# Side-chain changes in a minibinder against a LysR family regulator

Target, a DNA-binding LysR family transcriptional regulator from Streptosporangiaceae (possibly one domain of it): MVRWPTSTRLPVPEGLNTHVLVTESRGVALPADHPLAPRAEIPFSALRDEPFIALPTTAGPLRDYWLGRDARAGEPVVGVTANTPEEVFEAVTSGLGVVLVAEGNATLYNRPGMVYRPVTGLPPGEPAIAWRKGDRRPQVMAFVDALR

Starting binder, 81 residues: FVYFYFNGGIPLELSDENIKLLLKLLRKQKNKKKFKKLLKSLAKIIRFLSFKFAFNEDEKDEKSPDKEFRKQLKLLKKEFK

The binder's first strand pairs with the target strand around A128 and A130. Its first helix lies along the target helix bearing Q139 and F143, while its second runs past target L21 and E24 toward P85. All structures and outcomes here come from computer modelling, not from experiment. Each variant is compared with its parent, the best design so far.

## F1E/F6Y/L23I

What happens when two loop phenylalanines become more polar and a first-helix leucine becomes isoleucine?

Prediction: F1E/F6Y/L23I is computed to be favorable and becomes the parent. Binder Y6 keeps its ring against target W66 and P127 and adds a hydrogen bond to target E24, a plausible but unisolated source of the gain. Binder E1 loses the old ring's contact with target R137, while I23 still meets target A142 and F143.

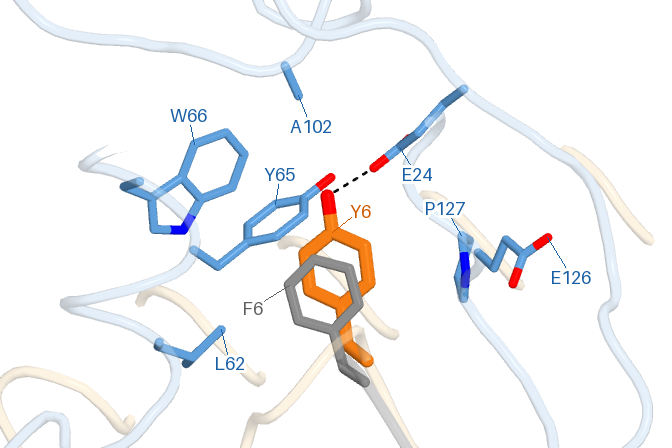
F6Y, with the old side chain in gray, the new in orange, and target residues including E24, W66 and P127 in blue. Only one of the repeated predictions is pictured each time, with dashes for its possible hydrogen bonds; the text follows the consensus of the predictions, so the two can differ.

## L42H

How does histidine fare in place of this second-helix leucine?

Prediction: L42H is predicted to bind far worse. The leucine only grazes target L21, and the variant cannot be placed reliably, so contacts offer little explanation. A polar ring may disturb the binder's own packing.

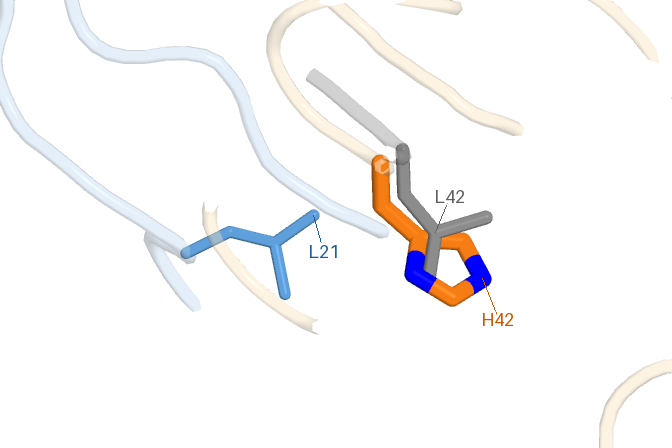
L42H beside target L21.

## N7M

What does methionine do in the loop after the binder's first strand?

Prediction: N7M is predicted to be helpful and is carried forward. It gives up a hydrogen bond to the backbone of target E126, but lies against target L10 and E126 as well as Y65 and G125. A flexible nonpolar chain may cover this patch more fully.

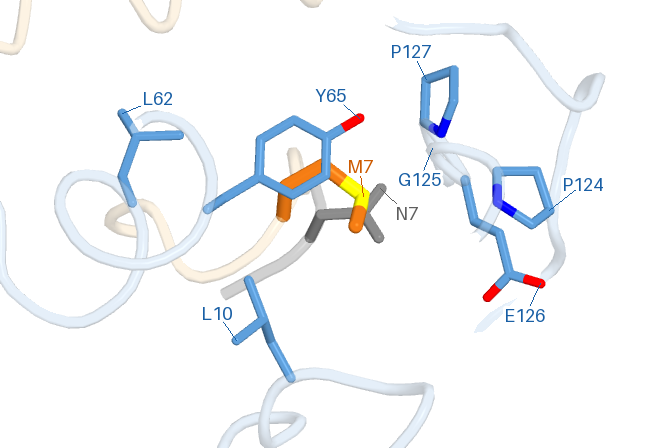
N7M among target L10, Y65, G125 and E126.

## Y3Q/Y6W/R47Q

What follows from two glutamines and a larger loop ring?

Prediction: Y3Q/Y6W/R47Q has a strongly negative predicted effect. Binder Q3 preserves strand pairing but loses contact with target L16 and the hydrogen bond to R132. Target E24 loses both its hydrogen bond from binder position 6 and its salt bridge from position 47, although Q47 hydrogen-bonds to it. Any of these losses could contribute.

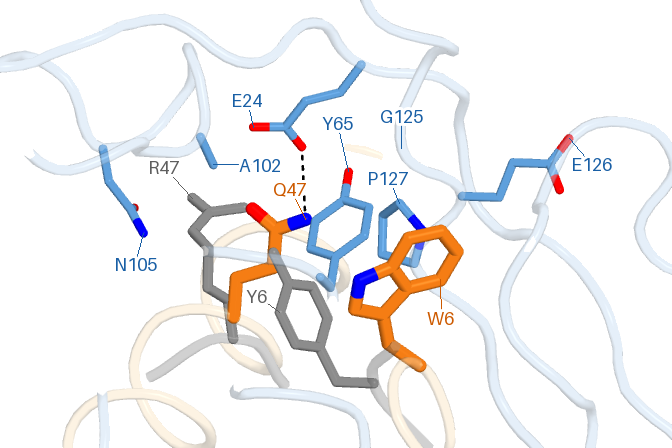
Y6W and R47Q near target E24, Y65, N105 and P127.

## V2A

Does side-chain size matter just before the binder's first strand?

Prediction: V2A is computed to be unfavorable. Valine spans target V140 and F143, whereas alanine reaches only F143, probably leaving this hydrophobic patch less well filled.

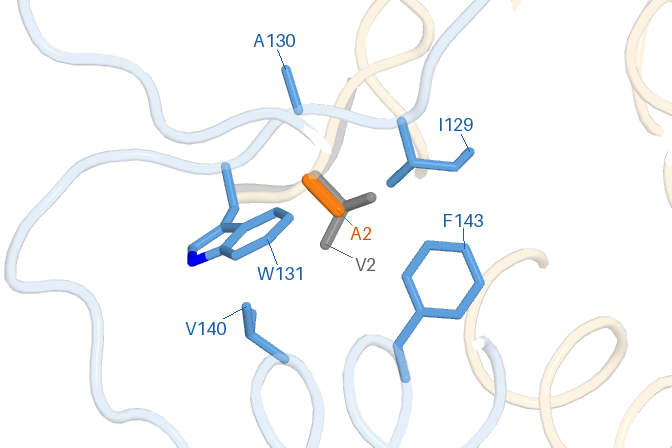
V2A near target V140 and F143.

## L39K

What does a positive charge do at this second-helix position?

Prediction: L39K is predicted to be harmless, and the parent stays. Leucine brushes target L21, V22 and L147. Lysine rests on L21 and hydrogen-bonds to target H19 and the L147 backbone, bonds that may only repay the cost of shedding water.

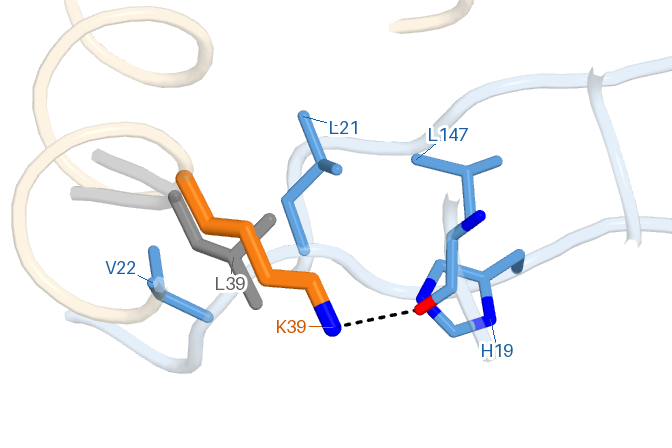
L39K with target H19, L21, V22 and L147.

## I19T

How does the first helix respond to a smaller, polar residue?

Prediction: I19T is computed to be neutral and is not adopted here. Threonine, branched like isoleucine, keeps the contacts with target Q139 and F143.

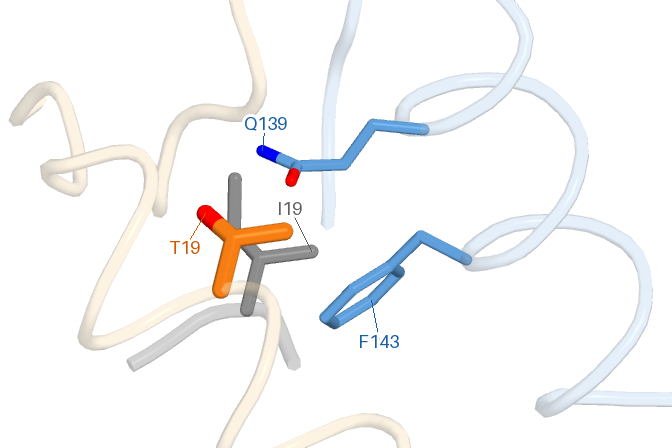
I19T beside target Q139 and F143.

## I10D/F48N/E57K

What if two hydrophobic residues turn polar and a loop charge is reversed?

Prediction: I10D/F48N/E57K is predicted to bind better and becomes the parent. In the second helix, N48 hydrogen-bonds to target N105, where phenylalanine had no lasting partner. Binder position 10 stays off the target, position 57 loses a faint contact with target T58, and binder E1 gains a salt bridge to target R137. The new polar contacts may help, but no change is tested alone.

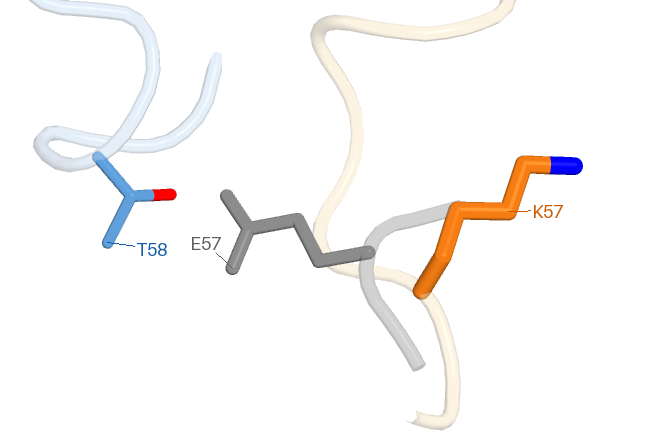
E57K near target T58.

## Y6K/L39V/N48S

What comes of a loop lysine and two smaller second-helix residues?

Prediction: Y6K/L39V/N48S is predicted to be very harmful. Binder K6 loses the hydrogen bond to target E24 and only skims Y65, W66 and P127, a surface that seems suited to a ring. Binder S48 drops the bond to target N105, while V39 settles against target L21.

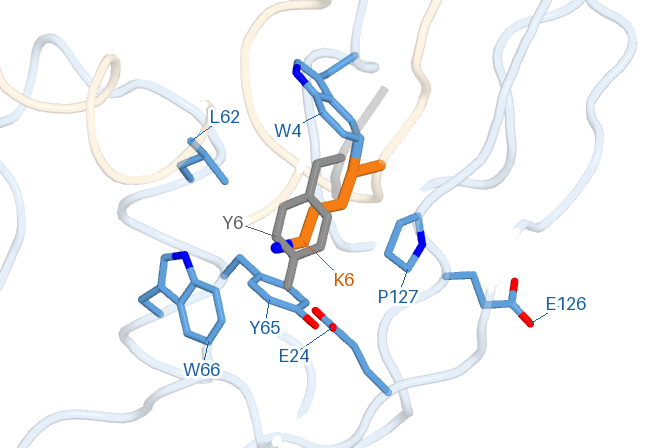
Y6K among target E24, Y65, W66 and P127.

## K20D

Does reversing a first-helix charge matter?

Prediction: K20D has essentially no predicted effect, so the parent stays. Contact with target Q139 becomes a hydrogen bond, and target R137 switches its salt bridge from binder E1 to D16, apparently an even trade.

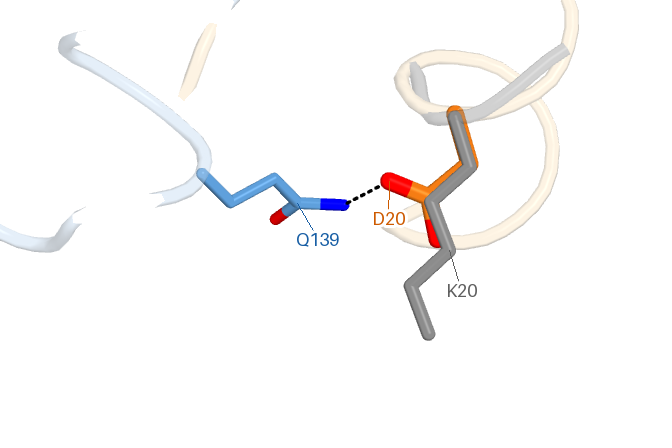
K20D beside target Q139.

## D16Q/F35H/K40E

How do these changes in charge and polarity across both helices play out?

Prediction: D16Q/F35H/K40E is computed to be neutral and is not kept. Binder Q16 retains the contacts with target Q139, and position 40 remains at the fringe of target V22. Binder H35 stays against target L147 and adds a hydrogen bond to the A146 backbone.

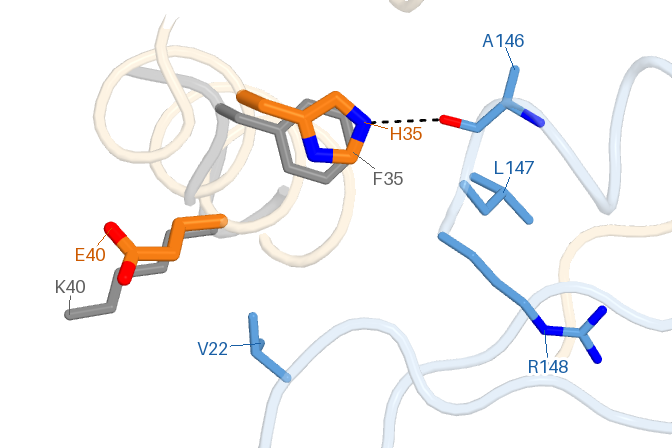
F35H and K40E with target V22, A146 and L147.

## Y5I/I23V/S50H

What if the strand loses a ring, the first helix a methyl group, and the second helix gains a histidine?

Prediction: Y5I/I23V/S50H is predicted to bind worse. Binder I5 keeps strand pairing but loses tyrosine's contact with target P13 and its hydrogen bond to the target P11 backbone. Binder V23 no longer reaches target A142, and position 50 still only brushes target L62. Shorter reach at 5 and 23 is a likely cause.

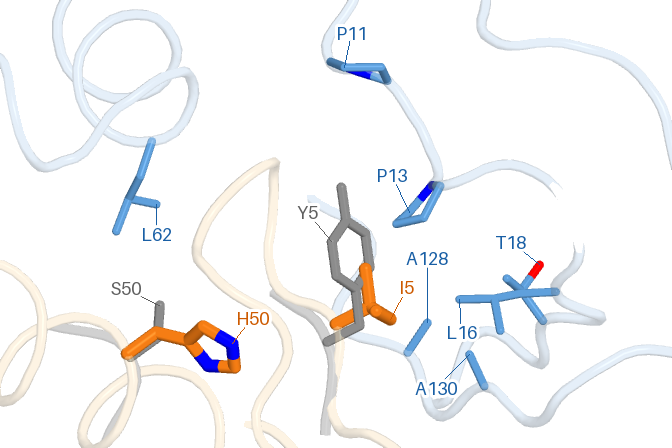
Y5I and S50H with target P11, P13, L62 and A128.

## E1S/L39F/I46F

What do a terminal serine and two second-helix phenylalanines bring?

Prediction: The predicted effect of E1S/L39F/I46F is negative. Binder S1 exchanges the salt bridge with target R137 for a backbone hydrogen bond to D135. Binder F39 meets target H19, L21 and L147, but binder F35 loses its hold on L147, and F46 lacks even isoleucine's light contacts. The added bulk may merely redistribute packing.

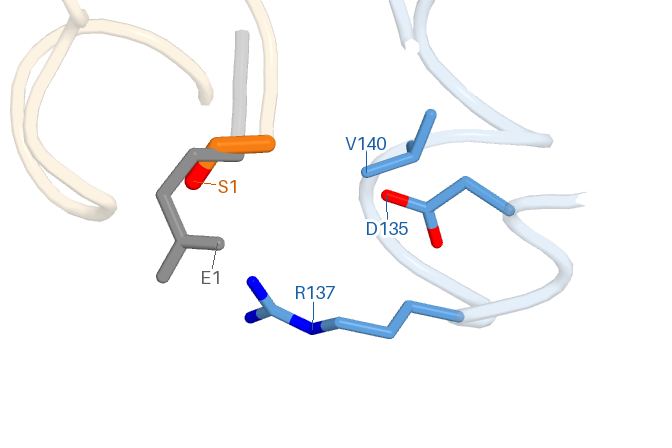
E1S near target D135, R137 and V140.

## P11E

What happens when a binder loop proline becomes glutamate?

Prediction: P11E is computed to be highly unfavorable. Both residues make only glancing contact around target L16, yet binder Y3 loses packing with target L16 and A130, and the salt bridge from binder E1 disappears. Proline's rigidity may hold the nearby strand in position.

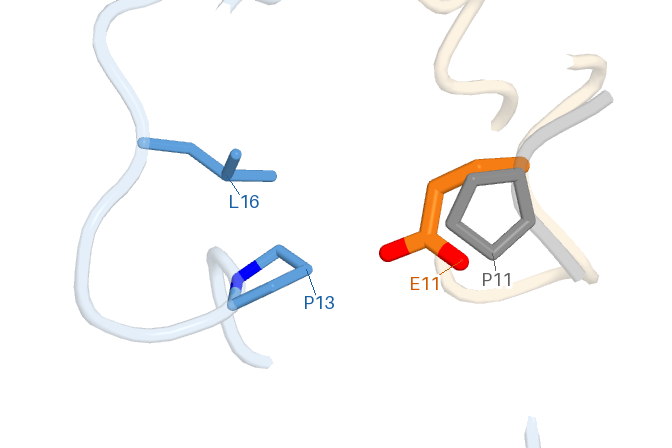
Binder P11E near target P13 and L16.

## K40H/R47Y/F51D

How does the second helix fare with two basic residues replaced and an acid added?

Prediction: K40H/R47Y/F51D is predicted to bind much worse. Binder Y47 stays beside target E24 but loses the salt bridge and the hydrogen bond to target N105. Binder D51 abandons the hydrophobic target residues L55 and P85. These losses presumably outweigh the closer fit of H40 against target V22.

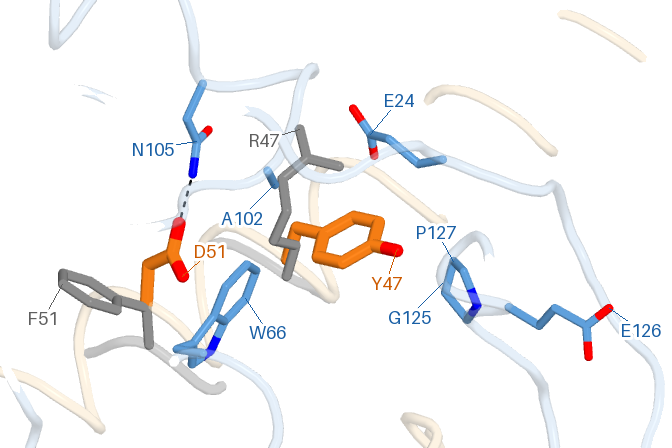
R47Y and F51D with target E24, W66, A102 and N105.

## I19T/L26A/F51L

What results from making three helix side chains smaller?

Prediction: I19T/L26A/F51L has a positive predicted effect and becomes the parent. Binder position 51 moves from target L55 and P85 to W66. Binder A26 keeps only target A146, while binder L14 and L22 pick up target F143 and L147, respectively. Since I19T was neutral alone in an earlier parent, repacking around 26 or 51 is the likelier cause.

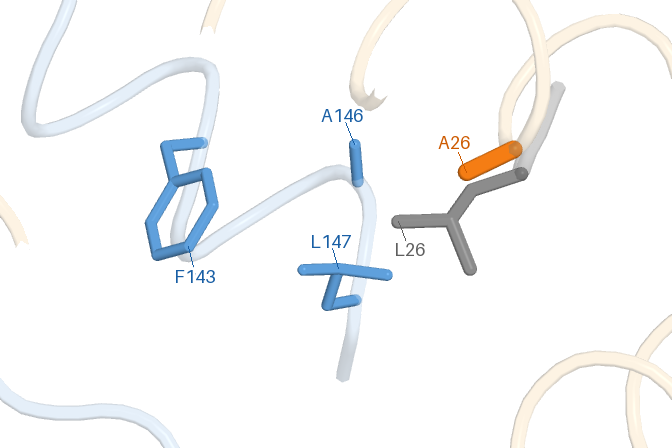
L26A beside target F143, A146 and L147.

## M7N/L21E/A43G

What if asparagine returns to the loop, along with a change in each helix?

Prediction: M7N/L21E/A43G is predicted to be harmless but is not adopted. Binder N7 regains its hydrogen bond to the target E126 backbone, and binder Y6 switches its bond from target E24 to Y65. Binder G43 loosens contact with target P127, and position 21 remains off the interface. Gains and losses may cancel.

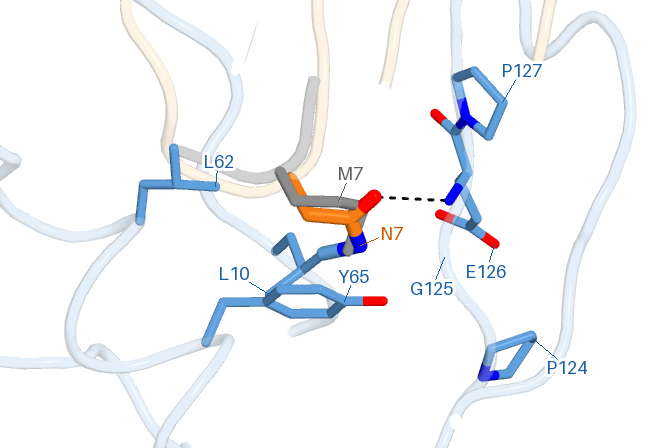
M7N among target L10, Y65, G125 and E126.

## M7N/L39K/D61T

How does the same reversion behave in different company?

Prediction: M7N/L39K/D61T is predicted to bind about as well as the parent, which stays. Binder N7 loses target L10 but hydrogen-bonds to Y65 and the E126 backbone. As in the previous variant, binder G8 gains a backbone bond to target L62, perhaps compensating for the missing methionine. Binder position 39 remains marginal, and 61 has no stable contact.

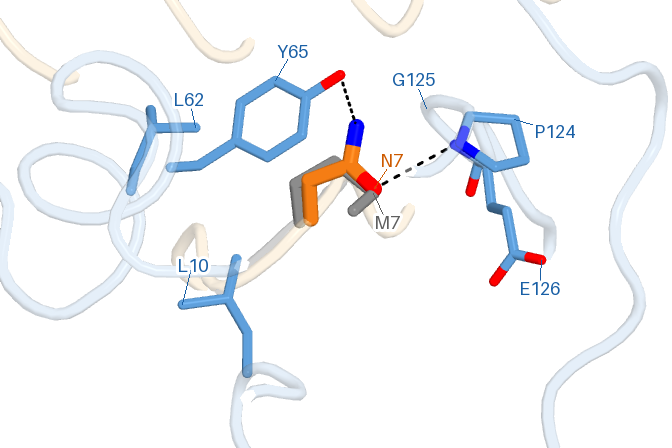
M7N with target L10, L62, Y65 and E126.

## E1R/P11I/F55Y

What follows from a terminal charge reversal, a loop isoleucine and an added ring hydroxyl?

Prediction: E1R/P11I/F55Y is predicted to be harmful. Binder R1 loses the salt bridge and brings a like charge near target R137. Binder I11 keeps target P13 but loses L16, while Y55, in the second helix, keeps most of its patch but loses target A82. Their shares of the loss cannot be separated.

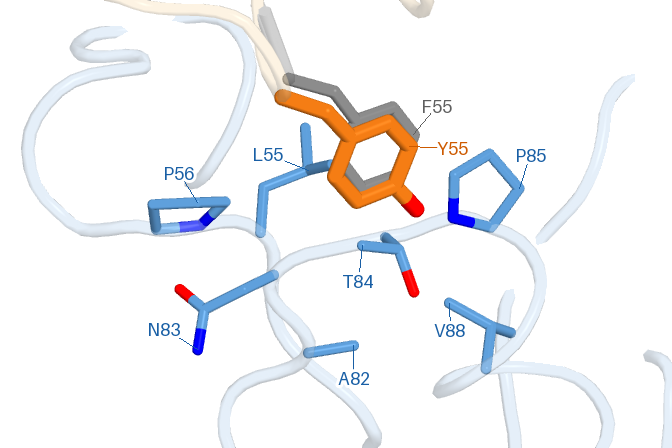
F55Y against target L55, A82, P85 and V88.

## The final design

The best design is the one produced by I19T/L26A/F51L, and it is predicted to bind far better than the start. Altogether it carries F1E/F6Y/N7M/I10D/I19T/L23I/L26A/F48N/F51L/E57K.

Final binder: EVYFYYMGGDPLELSDENTKLLIKLARKQKNKKKFKKLLKSLAKIIRNLSLKFAFNKDEKDEKSPDKEFRKQLKLLKKEFK

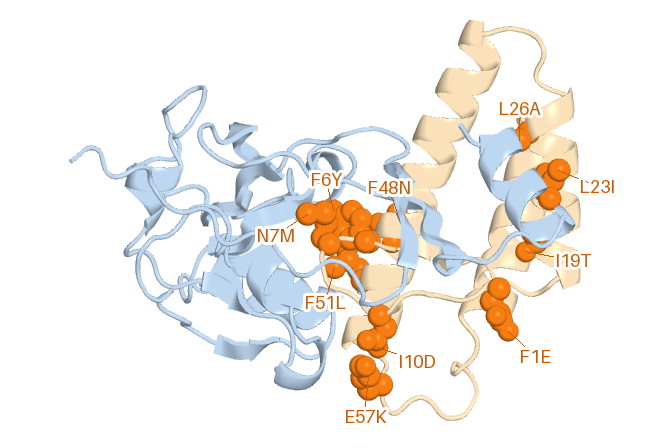
The final complex, with the target in pale blue, the binder in pale orange and side chains that differ from the start as orange spheres.

## What this target wants from a binder

The predictions favor a binder strand paired with target A128 and A130, with tyrosines at 3 and 5 supplying both packing and hydrogen bonds. Single changes support valine at 2, proline at 11 and leucine at 42, although the last two had little direct contact when tested. Methionine at 7 is also favored, but asparagine matches it in later combinations.

Combined changes point to a polar network: binder Y6 and R47 engaging target E24, binder R47 and N48 bonding to target N105, and an acid at binder position 1 facing target R137. Around it, the favored design sets nonpolar I23, L51 and F55 against target F143, W66 and P85, respectively, and alanine suffices at 26. Binder positions 16, 19, 20, 35, 39 and 40 can accept polar replacements.

The predictions argue against shrinking binder V2 or introducing glutamate at 11 or histidine at 42. With less certainty about each individual change, they also disfavor replacing the tyrosines at 3, 5 and 6, removing the salt bridges from 1 and 47, or placing an acid at 51.